# Interface changes in a minibinder against RNA 2',3'-cyclic phosphodiesterase

The starting design was a 78-residue, four-helix minibinder modelled against an RNA 2',3'-cyclic phosphodiesterase from Gammaproteobacteria. Every structure and outcome described here was computed, not measured in an assay.

Target sequence: MSEERYFFALWPDETVRYRLSTLAHTSEPGEGRRHNAKDLHMTLVFLGQIAPSQKRCIEDVADGIRGAPIELSIDRTGYWSRPRIFWASPGETPPALSQLVVDLNNGLTGCGHEPEERSYKPHVTLYRKARRVVPQQLAEPIVWQVNEFVLASSANPGSSGTRYQVLRRWALG

Starting design: SDDEEKLAFAAQIQAMIDNAGTTAEEAYQFIKDYADEIKGQNQELYHDLKGLLKALEAGEDPREVLEVFLELYIEYVL

The binder lay on a surface rich in basic residues. Helix 1 met target Arg84, Arg131 and Arg132, and helix 2 rested against Arg82. The following loop reached target Trp80, Pro83 and Glu116. Helix 3 covered target Phe46 and Arg5, and the end of helix 4 touched Pro83, Arg84 and Lys129. Each mutant was built from, and compared with, the best design so far, termed the reference.

## 1. E37N and D48E

For the E37N/D48E mutant, predicted affinity declined, and neither change was kept. Binder Glu37 in helix 2 and Asp48 in helix 3 had formed salt bridges with target Arg82 and Arg5, respectively. The mutant could not be placed reliably on the target. Removing one charge or lengthening the other side chain may have disrupted these pairs, but the effects were not separated.

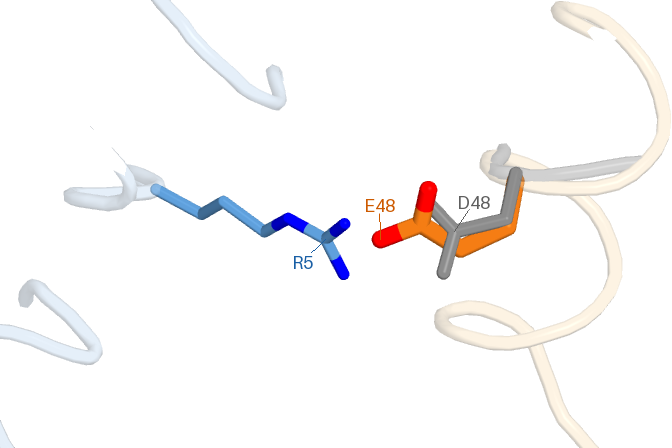
D48E overlaid on the earlier pose near target Arg5, with the old side chain gray, the new one orange and the target blue. Throughout, dashed lines are the polar contacts of just the one model drawn; some don't hold up in repeat predictions, and the text doesn't count them.

## 2. K39Q

Introducing K39Q greatly raised predicted affinity, and this mutant became the reference. In the binder loop, Lys39 had rested against target Glu116 and Ser119. Gln39 lay against Glu116 and Arg118, and its backbone hydrogen-bonded to Lys121. A neutral amide probably suited these basic neighbours better than a positive charge did, although helix 1 contacts also shifted.

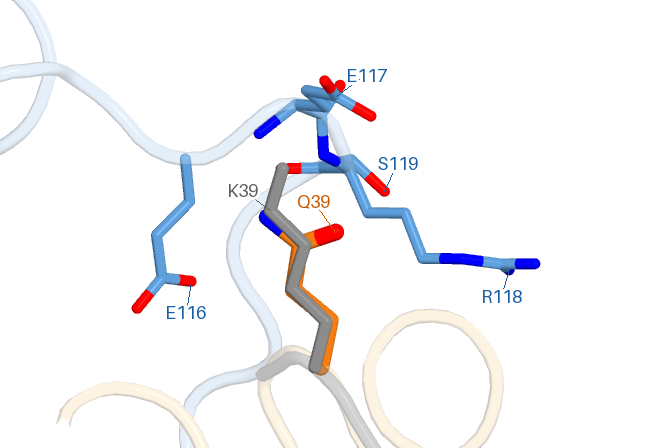
K39Q with target Glu116, Glu117, Arg118 and Ser119.

## 3. E75K

With E75K installed, the design was predicted to be a far inferior binder and was discarded. Binder Glu75 in helix 4 had hydrogen-bonded through its backbone to target Lys129, whereas the mutant gave no dependable binding arrangement. A backbone bond does not require glutamate, so the likelier cause was charge reversal near a basic surface.

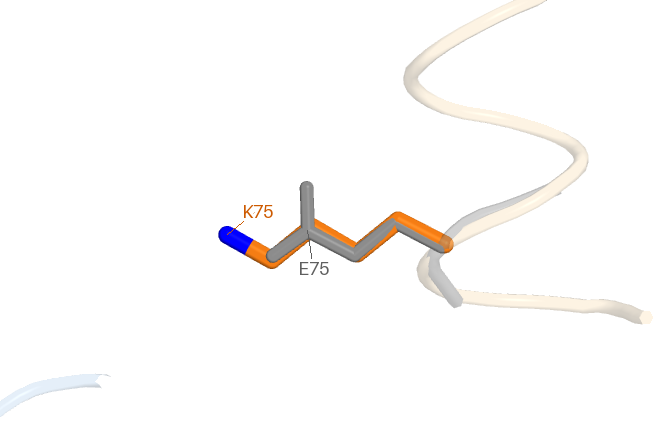
E75K overlaid on the earlier pose, with no target residue near enough to draw.

## 4. D3E

The binder bearing D3E was predicted to engage the target less tightly than the reference, so Asp3 stayed. This helix 1 aspartate had formed salt bridges with target Arg84 and Arg131, while Glu3 made no persistent contact. Because the charge was unchanged, the extra methylene presumably moved the carboxylate out of position.

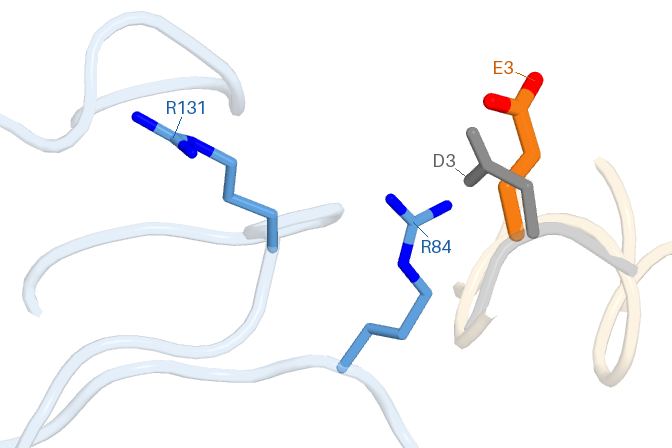
D3E with target Arg84 and Arg131.

## 5. K6Q

For the K6Q mutant, computed affinity improved, and the change was carried forward. Binder Lys6 in helix 1 had held its positive charge near target Arg84. Gln6 still lay against Arg84 and hydrogen-bonded to the Ser81 backbone, though the bond to the serine side chain was lost. Relief of repulsion plausibly helped, as may a new salt bridge between binder Glu5 and target Arg82.

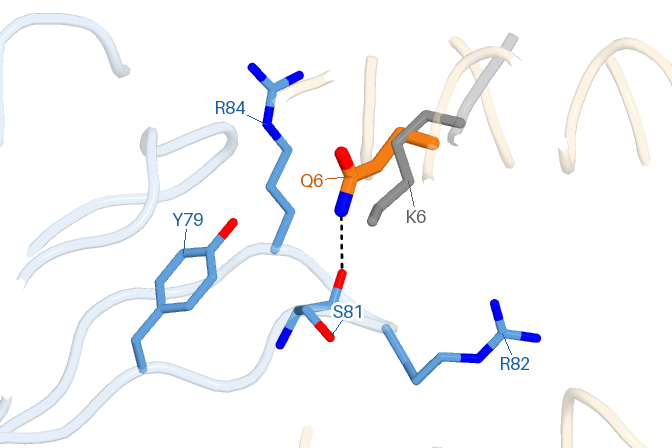
K6Q with target Tyr79, Ser81, Arg82 and Arg84.

## 6. Y34D

Introducing Y34D lowered predicted affinity, and the reference stood. Binder Tyr34 in helix 2 had lain against target Arg82 and hydrogen-bonded to its backbone. Asp34 formed a salt bridge with that arginine instead, and binder Ile38 lost its packing against target Pro83. The charge pair apparently could not replace the ring's surface and reach.

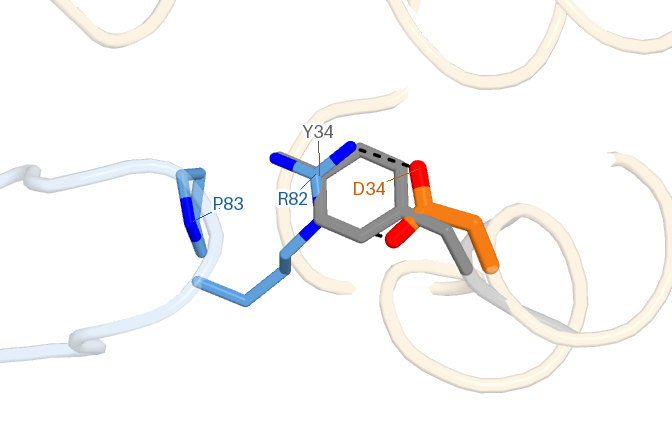
Y34D with target Arg82 and Pro83.

## 7. Y76H

With Y76H installed, the design was modelled as a roughly equivalent binder and was not adopted. Binder Tyr76 in helix 4 had hydrogen-bonded to target Arg5, whereas the shorter His76 only grazed Pro83, Arg128 and Lys129. That hydrogen bond therefore seemed dispensable.

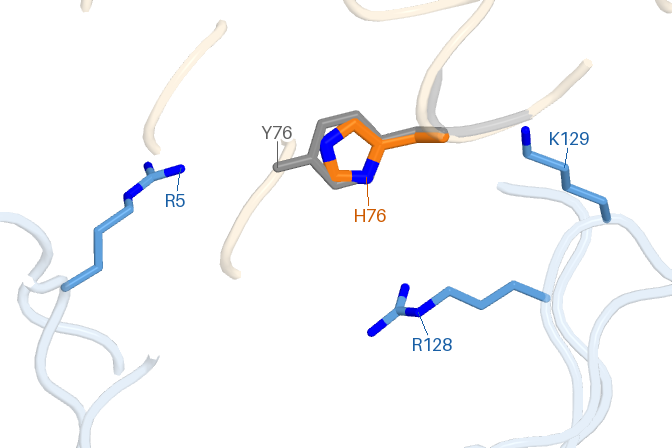
Y76H with target Arg5, Arg128 and Lys129.

## 8. D2P

The binder bearing D2P was expected to engage the target about as tightly as the reference, which was retained. At the start of helix 1, Asp2 had touched target Arg132, while Pro2 leaned on Arg84. Binder Ser1 and Asp3 gained polar contacts as Glu5, Gln39 and Gly40 lost some, and these shifts may have cancelled out.

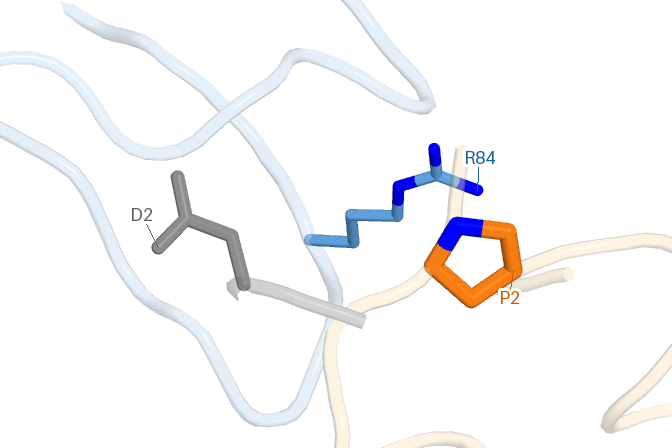
D2P with target Arg84, the old binder overlaid on the new pose.

## 9. H47Q

For the H47Q mutant, predicted affinity fell, and the change was dropped. In binder helix 3, both His47 and Gln47 lay against target Phe46 and Gly48, but the binder loop lost backbone hydrogen bonds to target Lys121 and Glu116. A flat ring may have seated the binder on this strand better than a flexible amide.

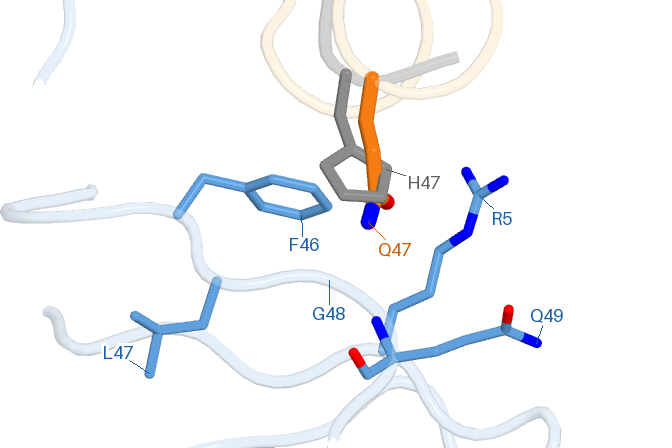
H47Q with target Arg5, Phe46, Leu47, Gly48 and Gln49.

## 10. I74T

Introducing I74T left computed affinity about the same, and Ile74 remained. Its backbone, in binder helix 4, had hydrogen-bonded to target Lys129, which Thr74 merely brushed. Neither that bond nor the larger hydrophobic side chain appeared essential.

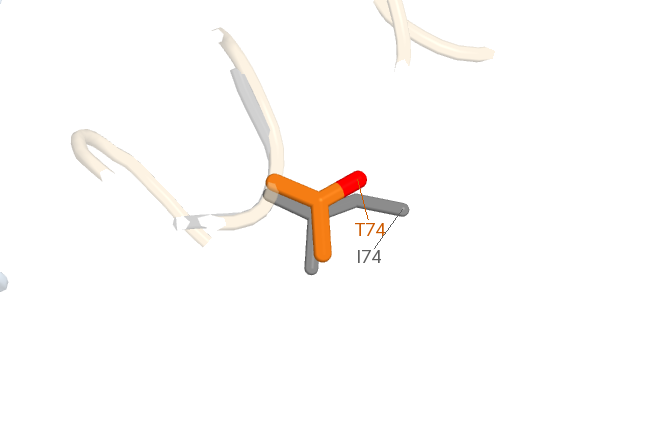
I74T, with no target residue near enough to draw.

## 11. Q41M and H47Y

With Q41M and H47Y installed, the design was predicted to be a superior binder and became the reference. In the binder loop, Met41 preserved the glutamine's packing against target Trp80 and Pro83 and its backbone bond to His123, and also reached Lys121. Binder Tyr47 kept the histidine's contacts with target Phe46 and Gly48, adding packing against Arg5 and a hydrogen bond to the Gln49 backbone. Nearby, binder Glu44 exchanged its salt bridge with target Arg5 for a hydrogen bond to Tyr164.

Methionine plausibly suited the nonpolar rings of tryptophan and proline, while tyrosine offered a larger ring and a hydroxyl. Neither change could be credited alone.

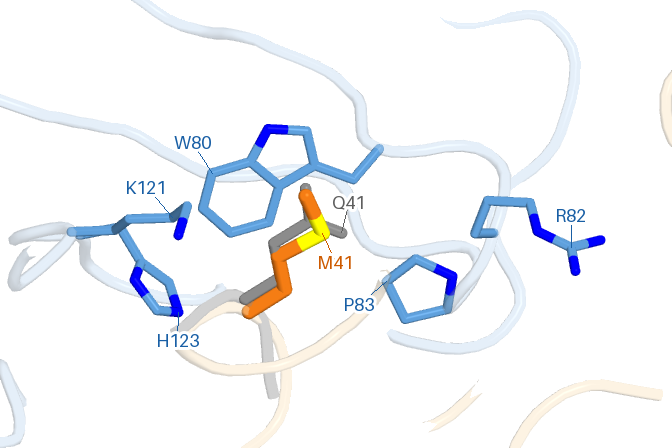
Q41M with target Trp80, Arg82, Pro83, Lys121 and His123.

## 12. I74K

The binder bearing I74K was predicted to hold the target about as tightly as the reference and was not kept. In this reference, binder Ile74 only skimmed target Lys129. Lys74 restored the backbone hydrogen bond, and binder Asp2 gained contacts with target Arg132, without net benefit. As with threonine, the side chain at position 74 seemed to matter little.

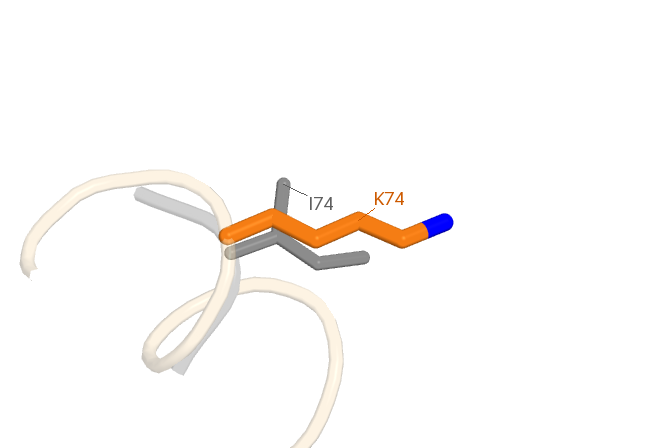
I74K, with no target residue within drawing range.

## 13. D2L

For the D2L mutant, modelled affinity held roughly steady, and the reference was unchanged. Binder Asp2 had made only glancing contact with target Arg131 and Arg132. Leu2 settled against target Arg84, which also gained a hydrogen bond from the backbone of binder Leu78. These additions at the chain ends apparently contributed little.

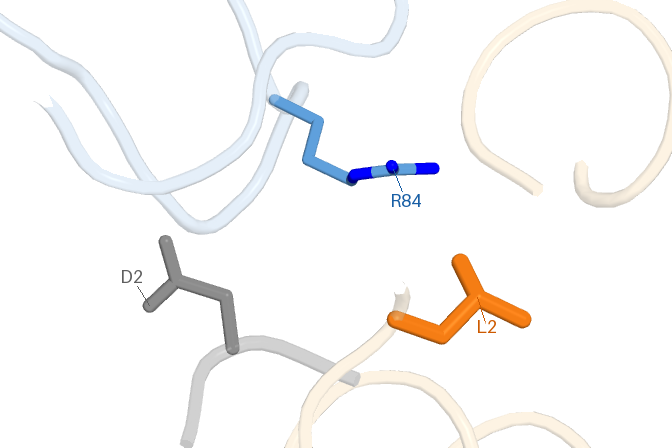
D2L with target Arg84, the old binder overlaid on the new pose.

## 14. D2V

Introducing D2V kept predicted affinity near that of the reference, and the change was not adopted. Binder Val2 traded the aspartate's marginal contacts with target Arg131 and Arg132 for an equally faint one with Arg84. Hydrogen bonds gained by binder Ser1, Gln6 and Leu78 brought no evident advantage, and position 2 again appeared not to need a charge.

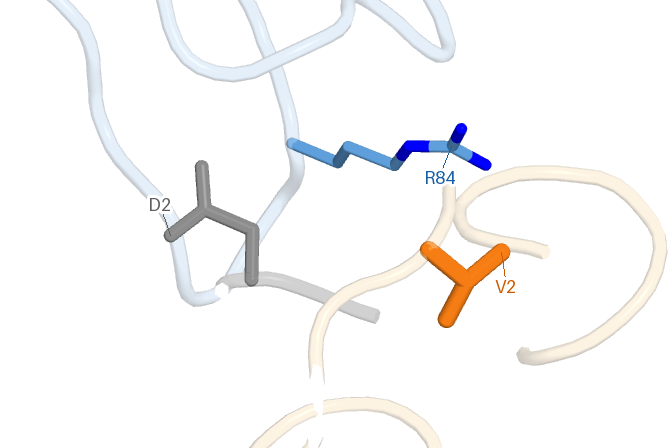
D2V with target Arg84, the old binder overlaid on the new pose.

## 15. F9K and Y47H

With F9K and Y47H installed, the design was computed to be an inferior binder, and both changes were rejected. In helix 1, Phe9 had scarcely met target Arg82, whereas Lys9 brought a like charge close to it. Binder His47 still covered target Phe46 and Gly48, but lost the Arg5 packing and bonded to the backbone of Leu47 instead of Gln49. Repulsion, the smaller ring or both could have been responsible.

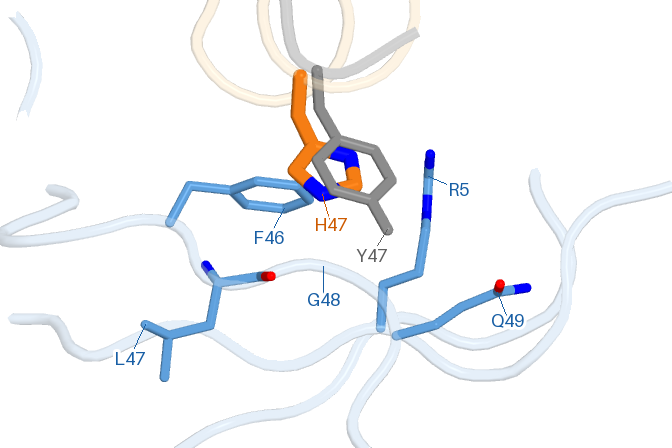
Y47H with target Arg5, Phe46, Leu47, Gly48 and Gln49.

## 16. E44L

The binder bearing E44L was predicted to engage the target less tightly than the reference, so Glu44 stayed. This helix 3 glutamate had rested on target Phe46 and hydrogen-bonded to Tyr164. Leu44 contacted Phe46 and Arg5 but could not form that bond. Nonpolar packing seemed a poor substitute for a carboxylate in these basic surroundings.

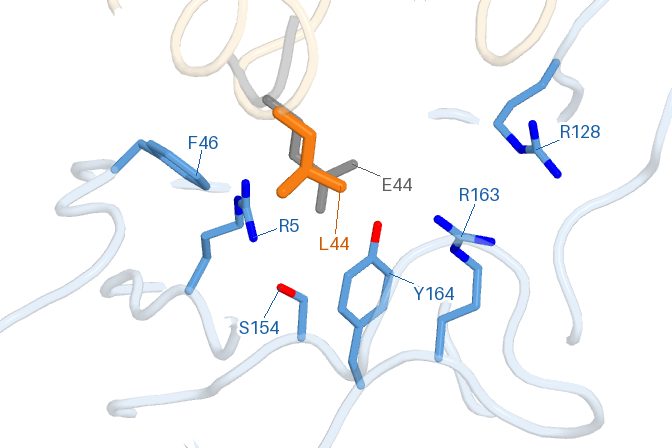
E44L with target Arg5, Phe46, Arg128, Ser154, Arg163 and Tyr164.

## 17. Y47L and V77A

For the Y47L/V77A mutant, predicted affinity declined sharply, and the reference was retained. Binder Tyr47 had engaged target Arg5, Phe46, Gly48 and Gln49, while Val77 in helix 4 had nestled against Pro83 and Arg84. The mutant's placement was too uncertain to assign contacts. Trimming side chains at two separate patches probably removed too much packing, though the share of each change was unknown.

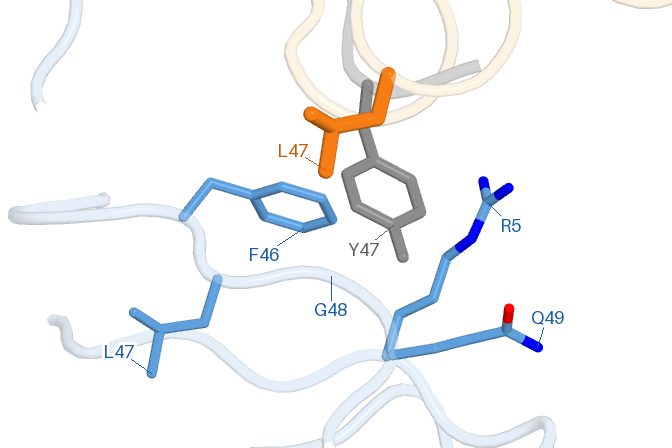
Y47L with target Arg5, Phe46, Leu47, Gly48 and Gln49.

## 18. D2Y

Introducing D2Y left expected affinity essentially unchanged, and Asp2 was kept. The binder's aspartate had lightly touched target Arg131 and Arg132, and Tyr2 found no lasting partner. Together with proline, leucine and valine, this suggested a tolerant position at the interface edge.

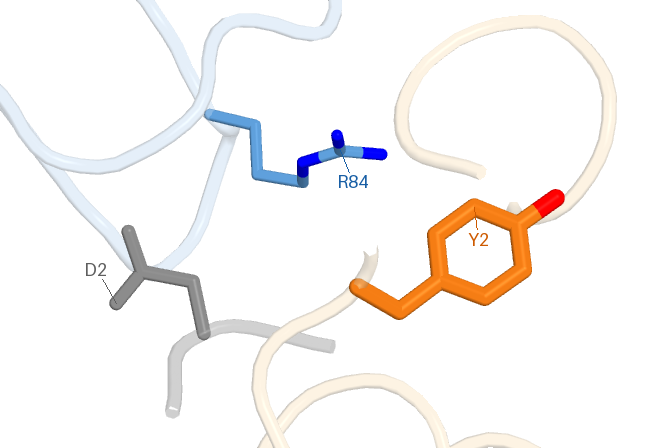
D2Y with target Arg84, the old binder overlaid on the new pose.

## Final design and target preferences

The best design was mutant 11, carrying K6Q, K39Q, Q41M and H47Y. Its interface was modelled with confidence, and it was predicted to bind far better than the starting design.

Final sequence: SDDEEQLAFAAQIQAMIDNAGTTAEEAYQFIKDYADEIQGMNQELYYDLKGLLKALEAGEDPREVLEVFLELYIEYVL

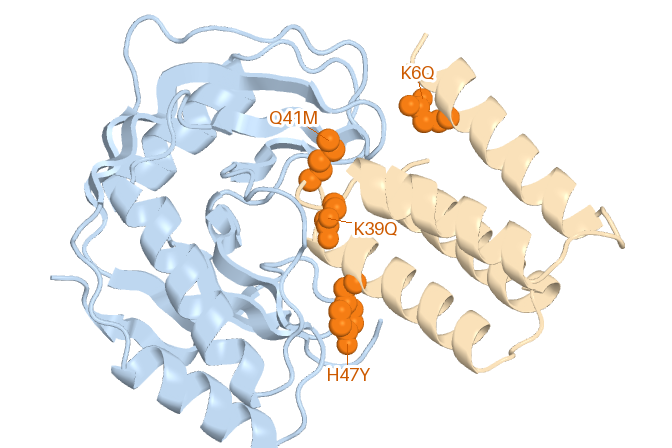
The final complex, with the target pale blue, the binder pale orange and side chains that differ from the start as orange spheres.

The predictions favored neutral glutamine over lysine at binder positions 6 and 39, beside target Arg84 and Arg118, with the larger gain at 39. They favored an aromatic ring at binder position 47, over target Phe46 and Gly48, and the best combination paired tyrosine there with Met41 against target Trp80 and Pro83. Single changes also supported keeping the binder's short, acidic Asp3, its aromatic Tyr34 beside target Arg82, its hydrogen-bonding Glu44 near target Tyr164, and Glu75. Support for the salt bridges of binder Glu37 and Asp48 and the hydrophobic packing of Val77 came only from paired changes. Binder positions 2, 74 and 76 tolerated every replacement tried.

Overall, the predictions favored acidic or neutral polar groups facing the target's basic residues, supported by aromatic and hydrophobic packing. They argued against lysine at binder position 75 and possibly 9, lengthening Asp3, making position 44 nonpolar, and giving up the rings at 34 or 47.